Scientist: The target is an HK97 gp10 family phage protein from Mycobacterium.

Target sequence: MNRGLIALRDNVGDLKDDYDRTINSIMGLTAVDGAEYMKDRARWRDDTGNRKDRVPGAARAGLNTSTDLKGTHKVIRFAHGVDYGIWLEIKNNGKWQIIMPAVAEMGKRLMKNLRGSLSQVRKNAGR

Starting minibinder: MKKEKEKSFVVDIIFEGGGIYLELAEIESNSKKEKKNAKKLLKKLEKISDKFTLEALKEAAKEQ

Structure prediction before any mutation:
Amino acid sequence: MNRGLIALRDNVGDLKDDYDRTINSIMGLTAVDGAEYMKDRARWRDDTGNRKDRVPGAARAGLNTSTDLKGTHKVIRFAHGVDYGIWLEIKNNGKWQIIMPAVAEMGKRLMKNLRGSLSQVRKNAGR
Amino acid sequence: MKKEKEKSFVVDIIFEGGGIYLELAEIESNSKKEKKNAKKLLKKLEKISDKFTLEALKEAAKEQ
Repeated sequence: MNRGLIALRDNVGDLKDDYDRTINSIMGLTAVDGAEYMKDRARWRDDTGNRKDRVPGAARAGLNTSTDLKGTHKVIRFAHGVDYGIWLEIKNNGKWQIIMPAVAEMGKRLMKNLRGSLSQVRKNAGR
Repeated sequence: MKKEKEKSFVVDIIFEGGGIYLELAEIESNSKKEKKNAKKLLKKLEKISDKFTLEALKEAAKEQ
């Protein structure tokens, strides 16, 4: 069941397309910023120490985002690229976590940017 | 196209219905311990998501 109806009336097809393009653009940029944020701010050392089964720098290099923007359920996915990434998020009381801070920051930026840009799209369409 | 399982920790930012929320995507490499810790992190994500909703409502009220 729908959690809520979008307040827009869908009798303005051009406005809907402008919204979609604006949302996709902002989410795409936010995903790029998110991946860069994670790689720049991850606090662990890239040196693996005595762990012969790990490649130095692989955890930082594997931090990534991806998007699915093709429909009305739009997603930015934040992920570790190494299979031990969950341990970076939960060990040592979260000392090494990076995805949680990144989604908090990028979600905030996304909200601010969407609100401003969607308001402008409405004004440009004369609604 | 064959779908491969993801084993790392994954969080989604989702935009749908005019709102933004966070969702912990499924964790495949699991022990009961990893699932328990993921649930703790999910609760923290829900708090962050709730803050986004409150901030959006505050900003909308200012534009009236």

Colleague: Each effect described here is judged from a modelled interface, so structures and outcomes alike are computed, not measured.

Scientist: What does F15Y do in the binder?

Colleague: It is predicted to bind about as tightly as the starting design, which remains the baseline. On the binder's first strand, F15 lies against target I23, M27, K74 and L114 and makes a backbone hydrogen bond with K74. Tyrosine keeps all of this, so the mostly hydrophobic patch seems to accept a hydroxyl without rewarding it.

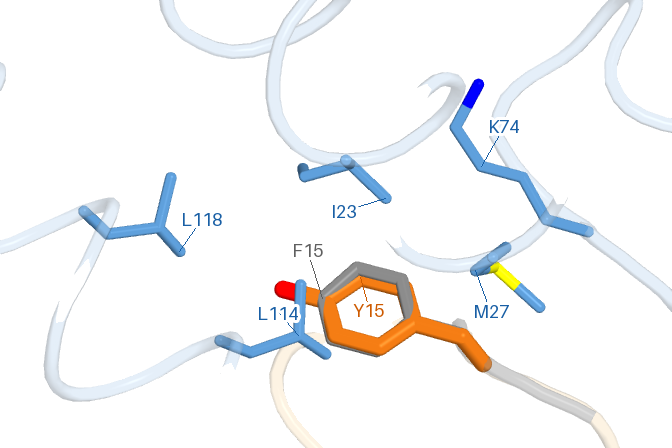
F15Y beside target I23, M27, K74, L114 and L118, with the old side chain gray, the new one orange and target residues blue. In every panel, a dashed line is a polar contact in that particular model; a bond that most other predictions lack is treated as absent in the text.

Scientist: How about D12N+F52Y?

Colleague: Predicted binding is essentially unchanged, and neither substitution is kept. On the first strand, N12 still touches target V75 but loses aspartate's salt bridge to R77. On the binder's helix, Y52 stays against target A104 and G107 but leaves K108. Binder E59 and E63 also lose a hydrogen bond and a salt bridge, respectively, to target R115. These polar links may be dispensable, unless something offsets their loss.

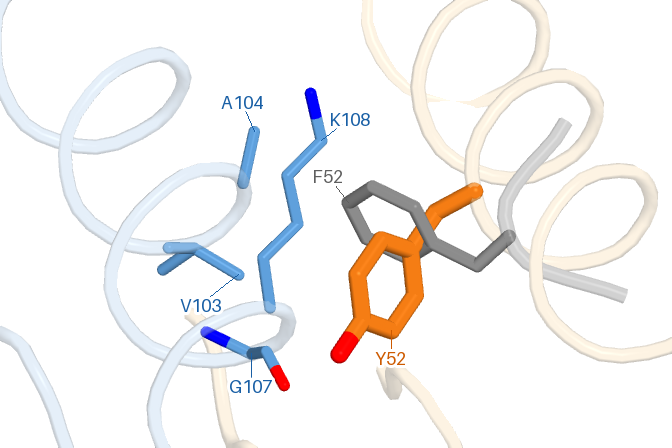
F52Y near target V103, A104, G107 and K108, with the old binder laid onto the new pose.

Scientist: And F15W?

Colleague: This design is predicted to bind much like the baseline, which stays. Tryptophan preserves phenylalanine's contacts and also reaches target L118, while the same links to target R115 drop away. There appears to be room for a larger ring, with no net benefit.

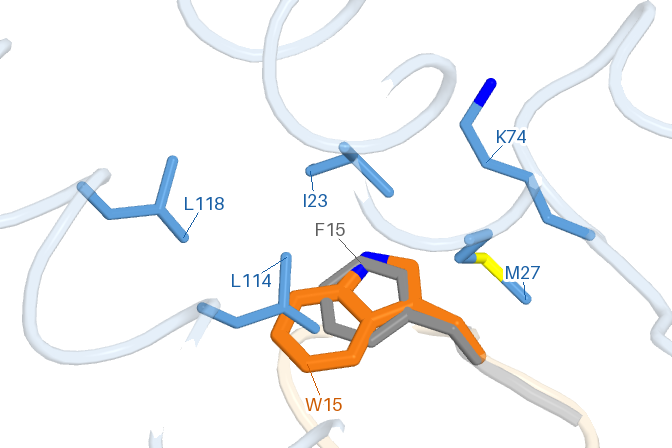
F15W among target I23, M27, K74, L114 and L118.

Scientist: What happens with I20L?

Colleague: Predicted affinity hardly moves, so I20 stays. From the binder's second strand, either isomer rests on L110 and M111 of a target helix, suggesting that hydrophobic bulk matters more here than branching. Binder E63 again loses its salt bridge to target R115.

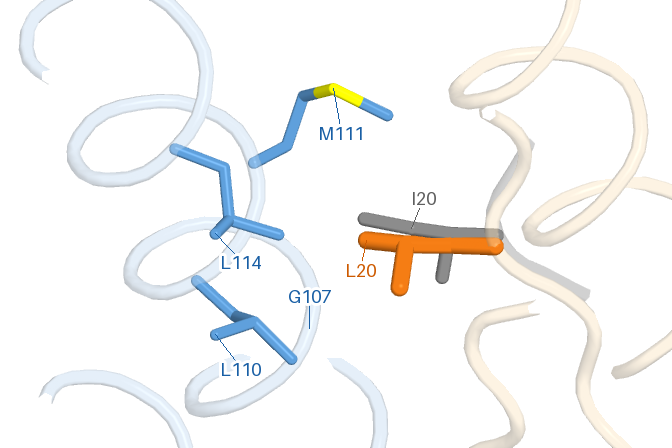
I20L near target G107, L110, M111 and L114.

Scientist: What about F15N+F52N+E63R?

Colleague: It is predicted to bind far more weakly and is dropped. No reliable pose emerges, so the new contacts are unknown. Small polar side chains replace rings that covered largely hydrophobic target surface, and a positive charge replaces the glutamate paired with target R115. Any of these could contribute.

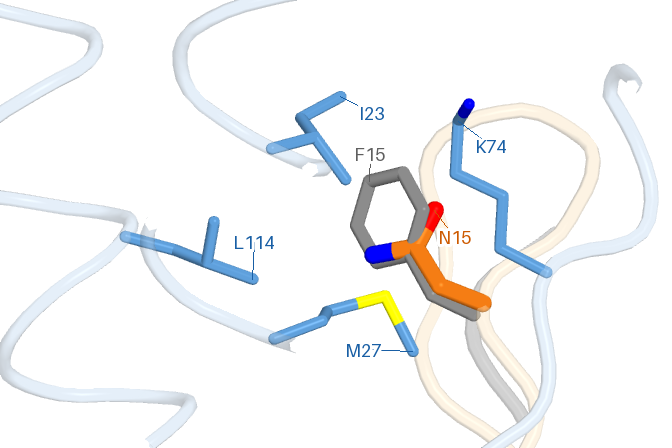
F15N with target I23, M27, K74 and L114.

Scientist: And F15D+E16H?

Colleague: The pair is predicted to bind more weakly, so the baseline holds. Its placement on the target is again uncertain. Aspartate would put a charge beside target I23, M27 and L114, which is plausibly costly. But histidine also replaces the neighbouring strand residue that hydrogen-bonds to target H73, so the effects can't be separated.

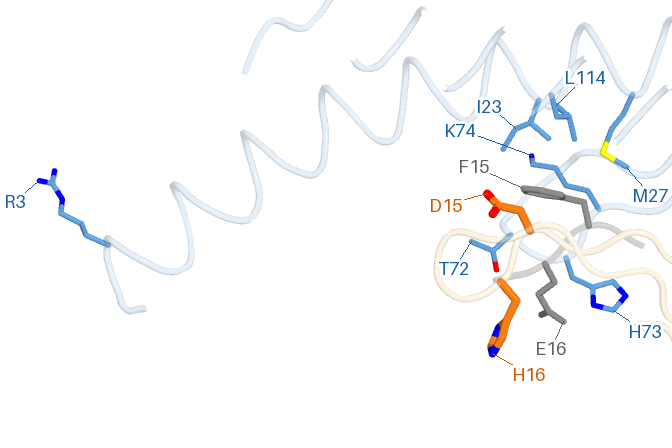
F15D+E16H with target R3, I23, M27, T72, H73, K74 and L114.

Scientist: What does A60G do?

Colleague: It leaves predicted binding about level and isn't adopted. Late in the binder's helix, A60 only grazes target R115, and glycine makes no lasting contact. The E59 hydrogen bond and E63 salt bridge from the binder to R115 disappear too, again suggesting that they contribute little.

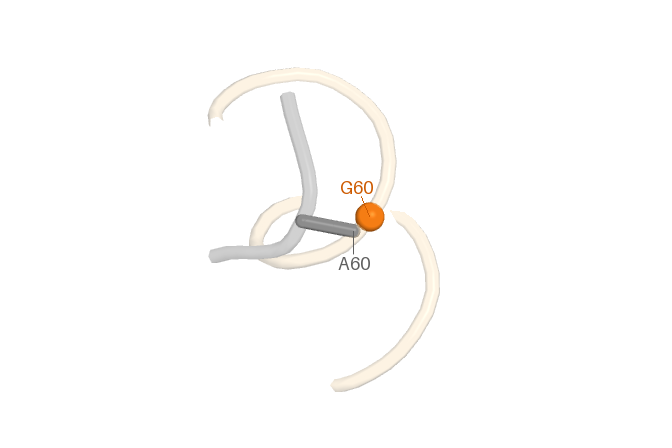
A60G, with the old binder laid onto the new pose and no target residue close enough to draw.

Scientist: How does F9W+V10W fare?

Colleague: It is predicted to bind more tightly and becomes the baseline. In the loop before the binder's first strand, W9 keeps phenylalanine's backbone hydrogen bond to target H80 and its packing against I86, E89 and I99. On the strand, W10 covers target R77 and A79, as valine did. Binder I48 also gains contact with target M100. Broader rings may cover the same partners more fully, but neither substitution can be credited alone.

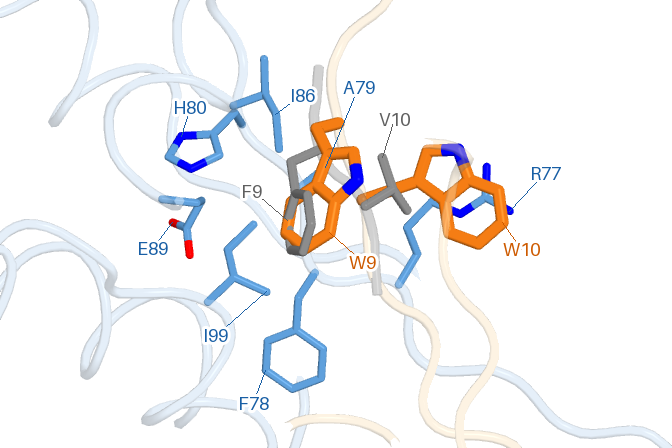
F9W+V10W with target R77, F78, A79, H80, I86, E89 and I99.

Scientist: What about D12W+E63Q?

Colleague: This one is predicted to bind much more weakly, with no dependable pose, and is discarded. Binder D12 had paired with target R77, while E63 only brushed target R115. Since the design with N12 lost that salt bridge without evident harm, tryptophan's bulk is a likelier problem than the missing charge, though E63Q may contribute.

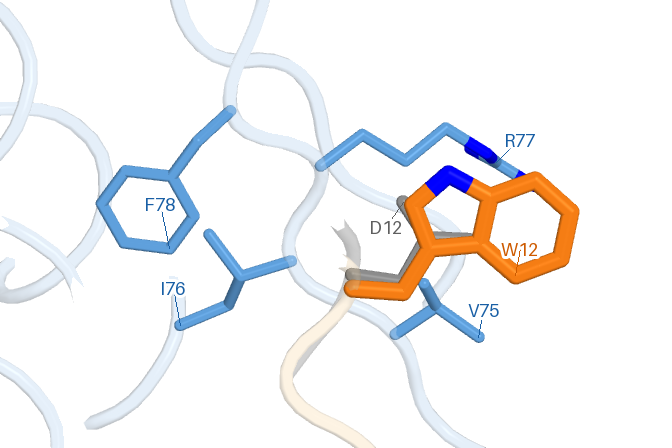
D12W beside target V75, I76, R77 and F78.

Scientist: And A56S?

Colleague: Tighter binding is predicted, and S56 joins the baseline. Both alanine and serine at this helix position make only glancing contact with target M111, so the local contacts don't explain the gain. Elsewhere, binder I14 picks up target V75, binder I20 trades target L110 for G107, and binder L22 leaves target V103. The binder may settle a little differently.

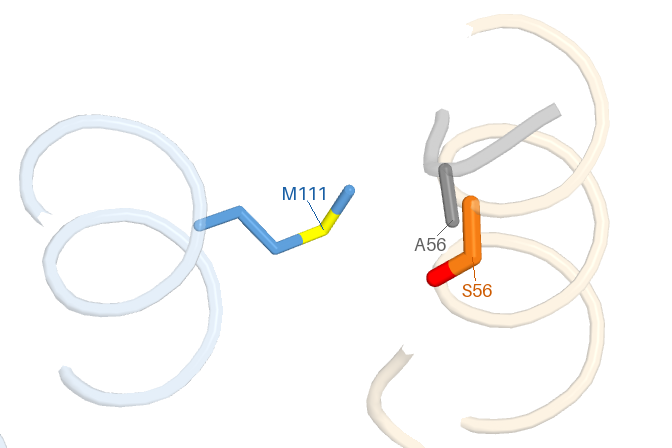
A56S beside target M111.

Scientist: What comes of F15R+L41R+F52M?

Colleague: The design is predicted to bind far more weakly and is set aside. R15 keeps its backbone bond and touches target I23 and M27, but no longer packs against K74 or L114. On the binder's helix, R41 keeps target I90 and hydrogen-bonds to N93 but gives up M100. M52 retains only target G107, losing A104 and M111. Hydrophobic coverage shrinks at each position, which probably outweighs the new bond.

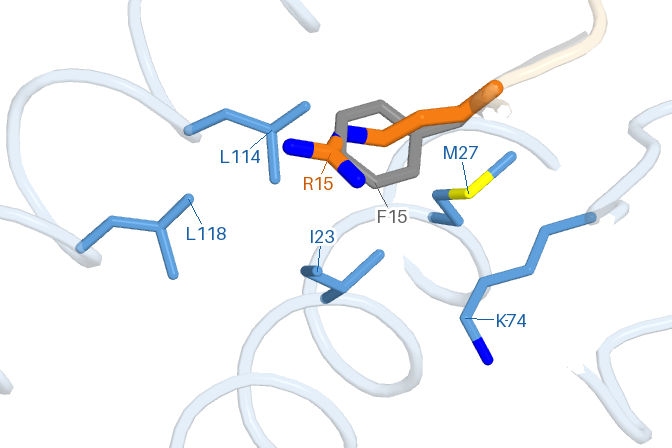
F15R among target I23, M27, K74, L114 and L118.

Scientist: What does E34D do?

Colleague: It is predicted to bind more tightly and is carried forward. Early in the binder's helix, glutamate lay against target W87. Aspartate instead touches target I90 and K91 and forms a salt bridge with K91, while binder K44 gains contact with target M100. The shorter side chain seems to place the same charge better.

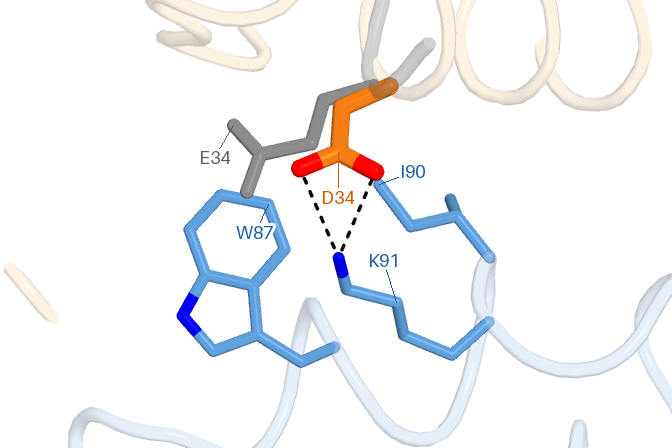
E34D with target W87, I90 and K91.

Scientist: And K44E?

Colleague: With that substitution the binder is predicted to bind more weakly, so K44 stays. Both residues touch target M100 from the binder's helix, but binder I14 loses target V75 and binder D34 loses target I90. Lysine's longer hydrocarbon stretch may suit methionine better, although the contacts don't establish the cause.

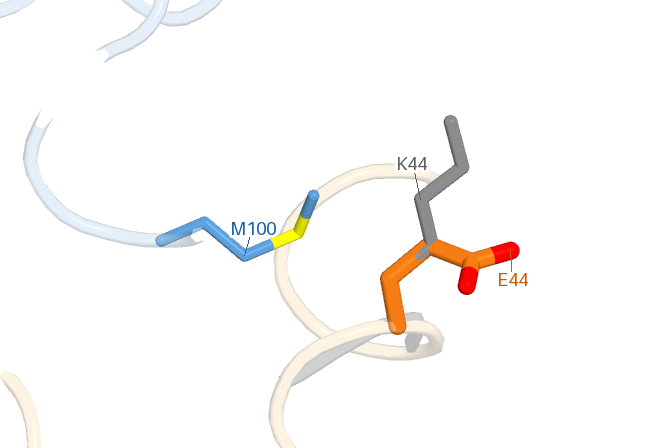
K44E beside target M100.

Scientist: How about F52V?

Colleague: It is predicted to bind much more weakly, and F52 is retained. The ring spans target A104, G107 and M111, whereas valine scarcely reaches G107. Farther off, binder D34 and N37 lose their hold on target I90, and binder I14 leaves target V75. Alanine and glycine leave a shallow hollow on the target helix, which apparently takes a large side chain to fill.

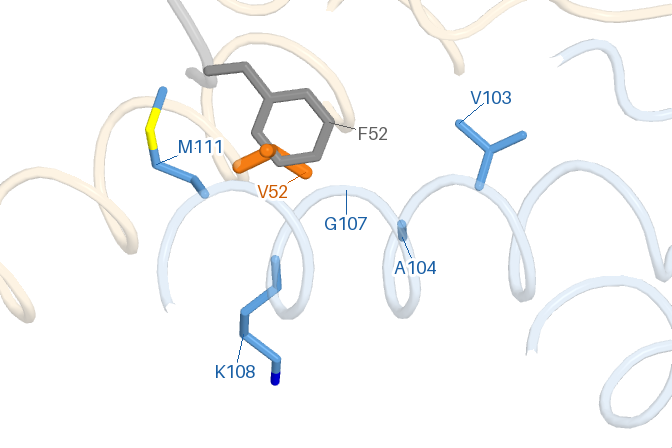
F52V facing target V103, A104, G107, K108 and M111.

Scientist: What happens with V11I?

Colleague: Weaker binding is predicted, so the baseline keeps valine. Either residue makes a backbone hydrogen bond to target F78 and sits against I99 and V103. Farther along the binder's first strand, however, I14 loses target V75 and F15 stops packing against target K74. The extra carbon may nudge the strand out of a snug fit.

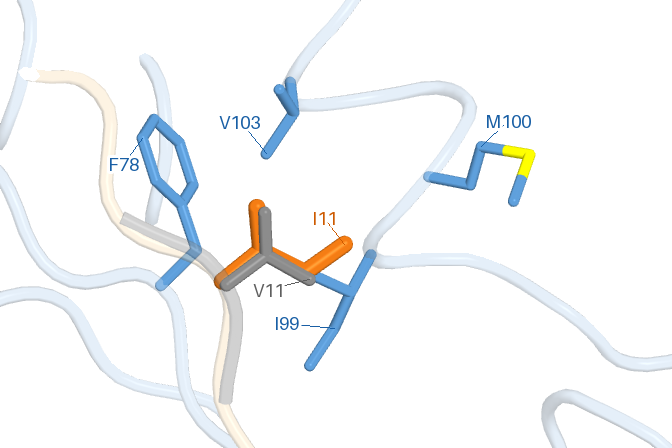
V11I with target F78, I99, M100 and V103.

Scientist: And S8Y+E16D+E63N?

Colleague: Together they are predicted to bind more tightly, giving a new baseline. In the binder's opening loop, Y8 gives up serine's hydrogen bond to the backbone of target H80 but stretches across H80, G81, V82 and D83. D16 preserves the hydrogen bond to target H73. N63 touches target R122, where glutamate had by now formed a salt bridge. Tyrosine's wider coverage is a plausible source of the gain, but it isn't tested alone.

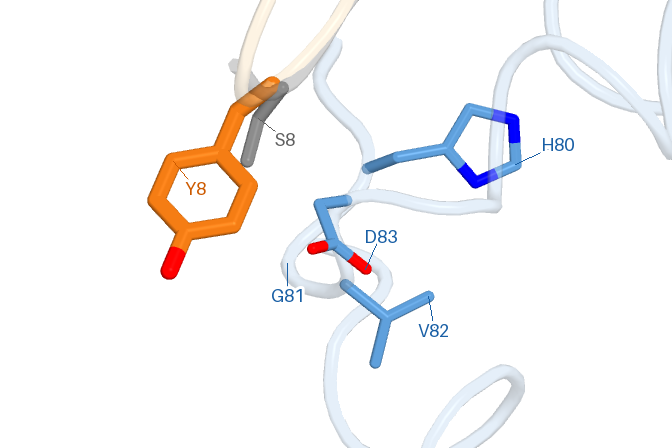
S8Y along target H80, G81, V82 and D83.

Scientist: What about V11I+I20L?

Colleague: This pair is predicted to bind far more weakly and isn't kept. Both positions retain their target partners, yet binder I14 loses target V75 and binder F52 loses target M111. On earlier baselines, V11I alone was unfavorable and I20L neutral, so I11 is the likelier cause, though the contacts don't account for so large a drop.

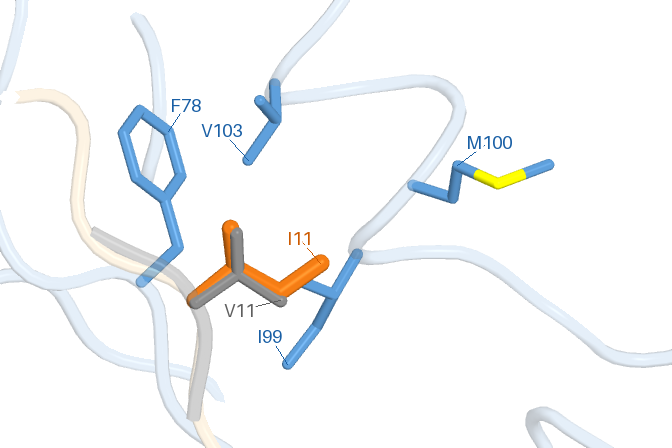
V11I, from V11I+I20L, with target F78, I99, M100 and V103.

Scientist: And V11I+Y21L?

Colleague: It too is predicted to bind much more weakly, leaving the baseline in place. I11 now also reaches target M100, and on the second strand L21 loses tyrosine's faint contact with target H73. Binder I14, F15 and N63 stop packing against target V75, K74 and R122, respectively. The recurring loss at V75 fits a displaced strand, but Y21L's share is unknown.

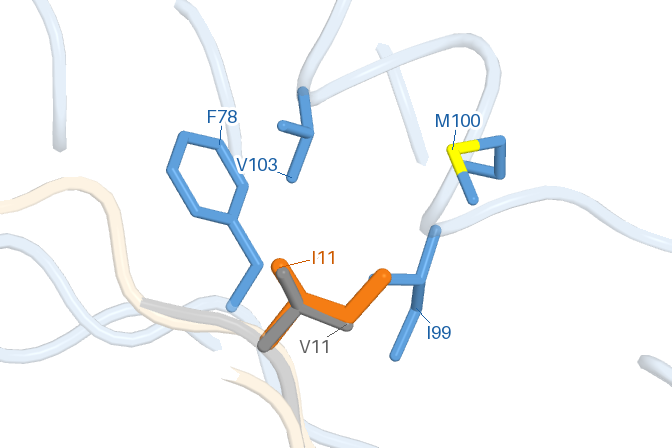
V11I, from V11I+Y21L, with target F78, I99, M100 and V103.

Scientist: What does I13L do?

Colleague: It is predicted to bind far more weakly, so I13 stays. On the first strand, leucine keeps the backbone bond to target I76 and contact with F78 and M106. It adds packing against I76, G107 and L110 but leaves V103, while binder F15 stops packing against target K74. Isoleucine's branching near the backbone favors strands and may fit this groove better, so touching more residues need not help.

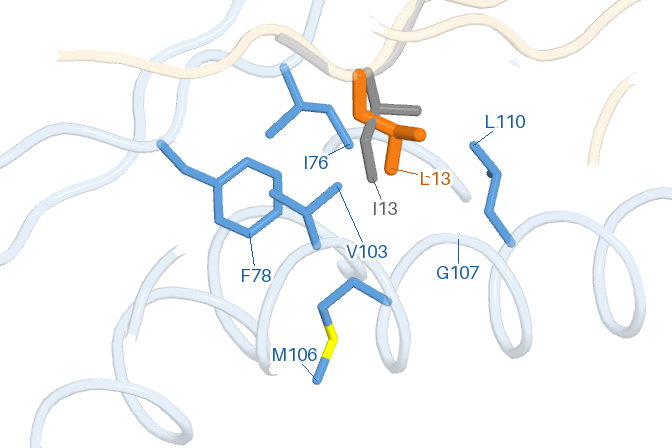
I13L among target I76, F78, V103, M106, G107 and L110.

Scientist: Which design comes out best overall?

Colleague: The one carrying S8Y+F9W+V10W+E16D+E34D+A56S+E63N. It is predicted to bind far more tightly than the starting design, and its interface is modelled with confidence.

Final sequence: MKKEKEKYWWVDIIFDGGGIYLELAEIESNSKKDKKNAKKLLKKLEKISDKFTLESLKEAAKNQ

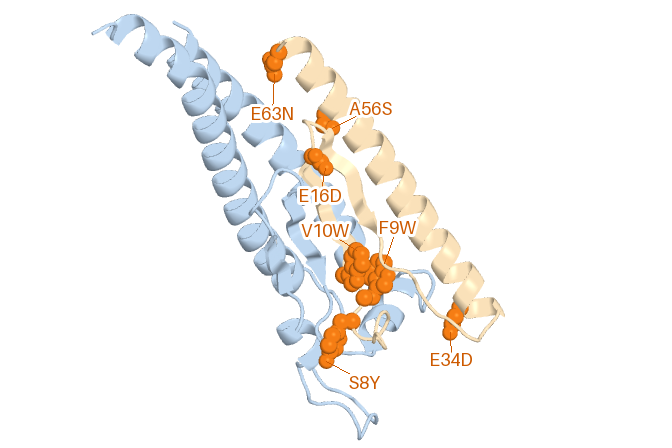
The final complex, with the target pale blue, the binder pale orange and side chains that differ from the start as orange spheres.

Scientist: So what does this target want from a binder?

Colleague: The predictions favor a strand that pairs with the target's own, through backbone bonds from binder positions 9, 11, 13 and 15 to target H80, F78, I76 and K74. Its hydrophobic side chains need a close fit, with valine at 11, isoleucine at 13 and an aromatic ring at 15. Aromatics at 8 to 10 are favored too, though they only appear in combinations. Binder position 20 accepts isoleucine or leucine.

On the binder's helix, they favor a large ring at 52 over target A104 and G107, lysine at 44 against target M100, a short acid at 34 for target K91 and, less explicably, serine at 56. Polar links from the helix's end seem to matter little.

They disfavor I11, L13, V52 and E44 in the binder. Polar or charged replacements for the ring at 15 and tryptophan at 12 also look best avoided, though that evidence comes only from combined substitutions.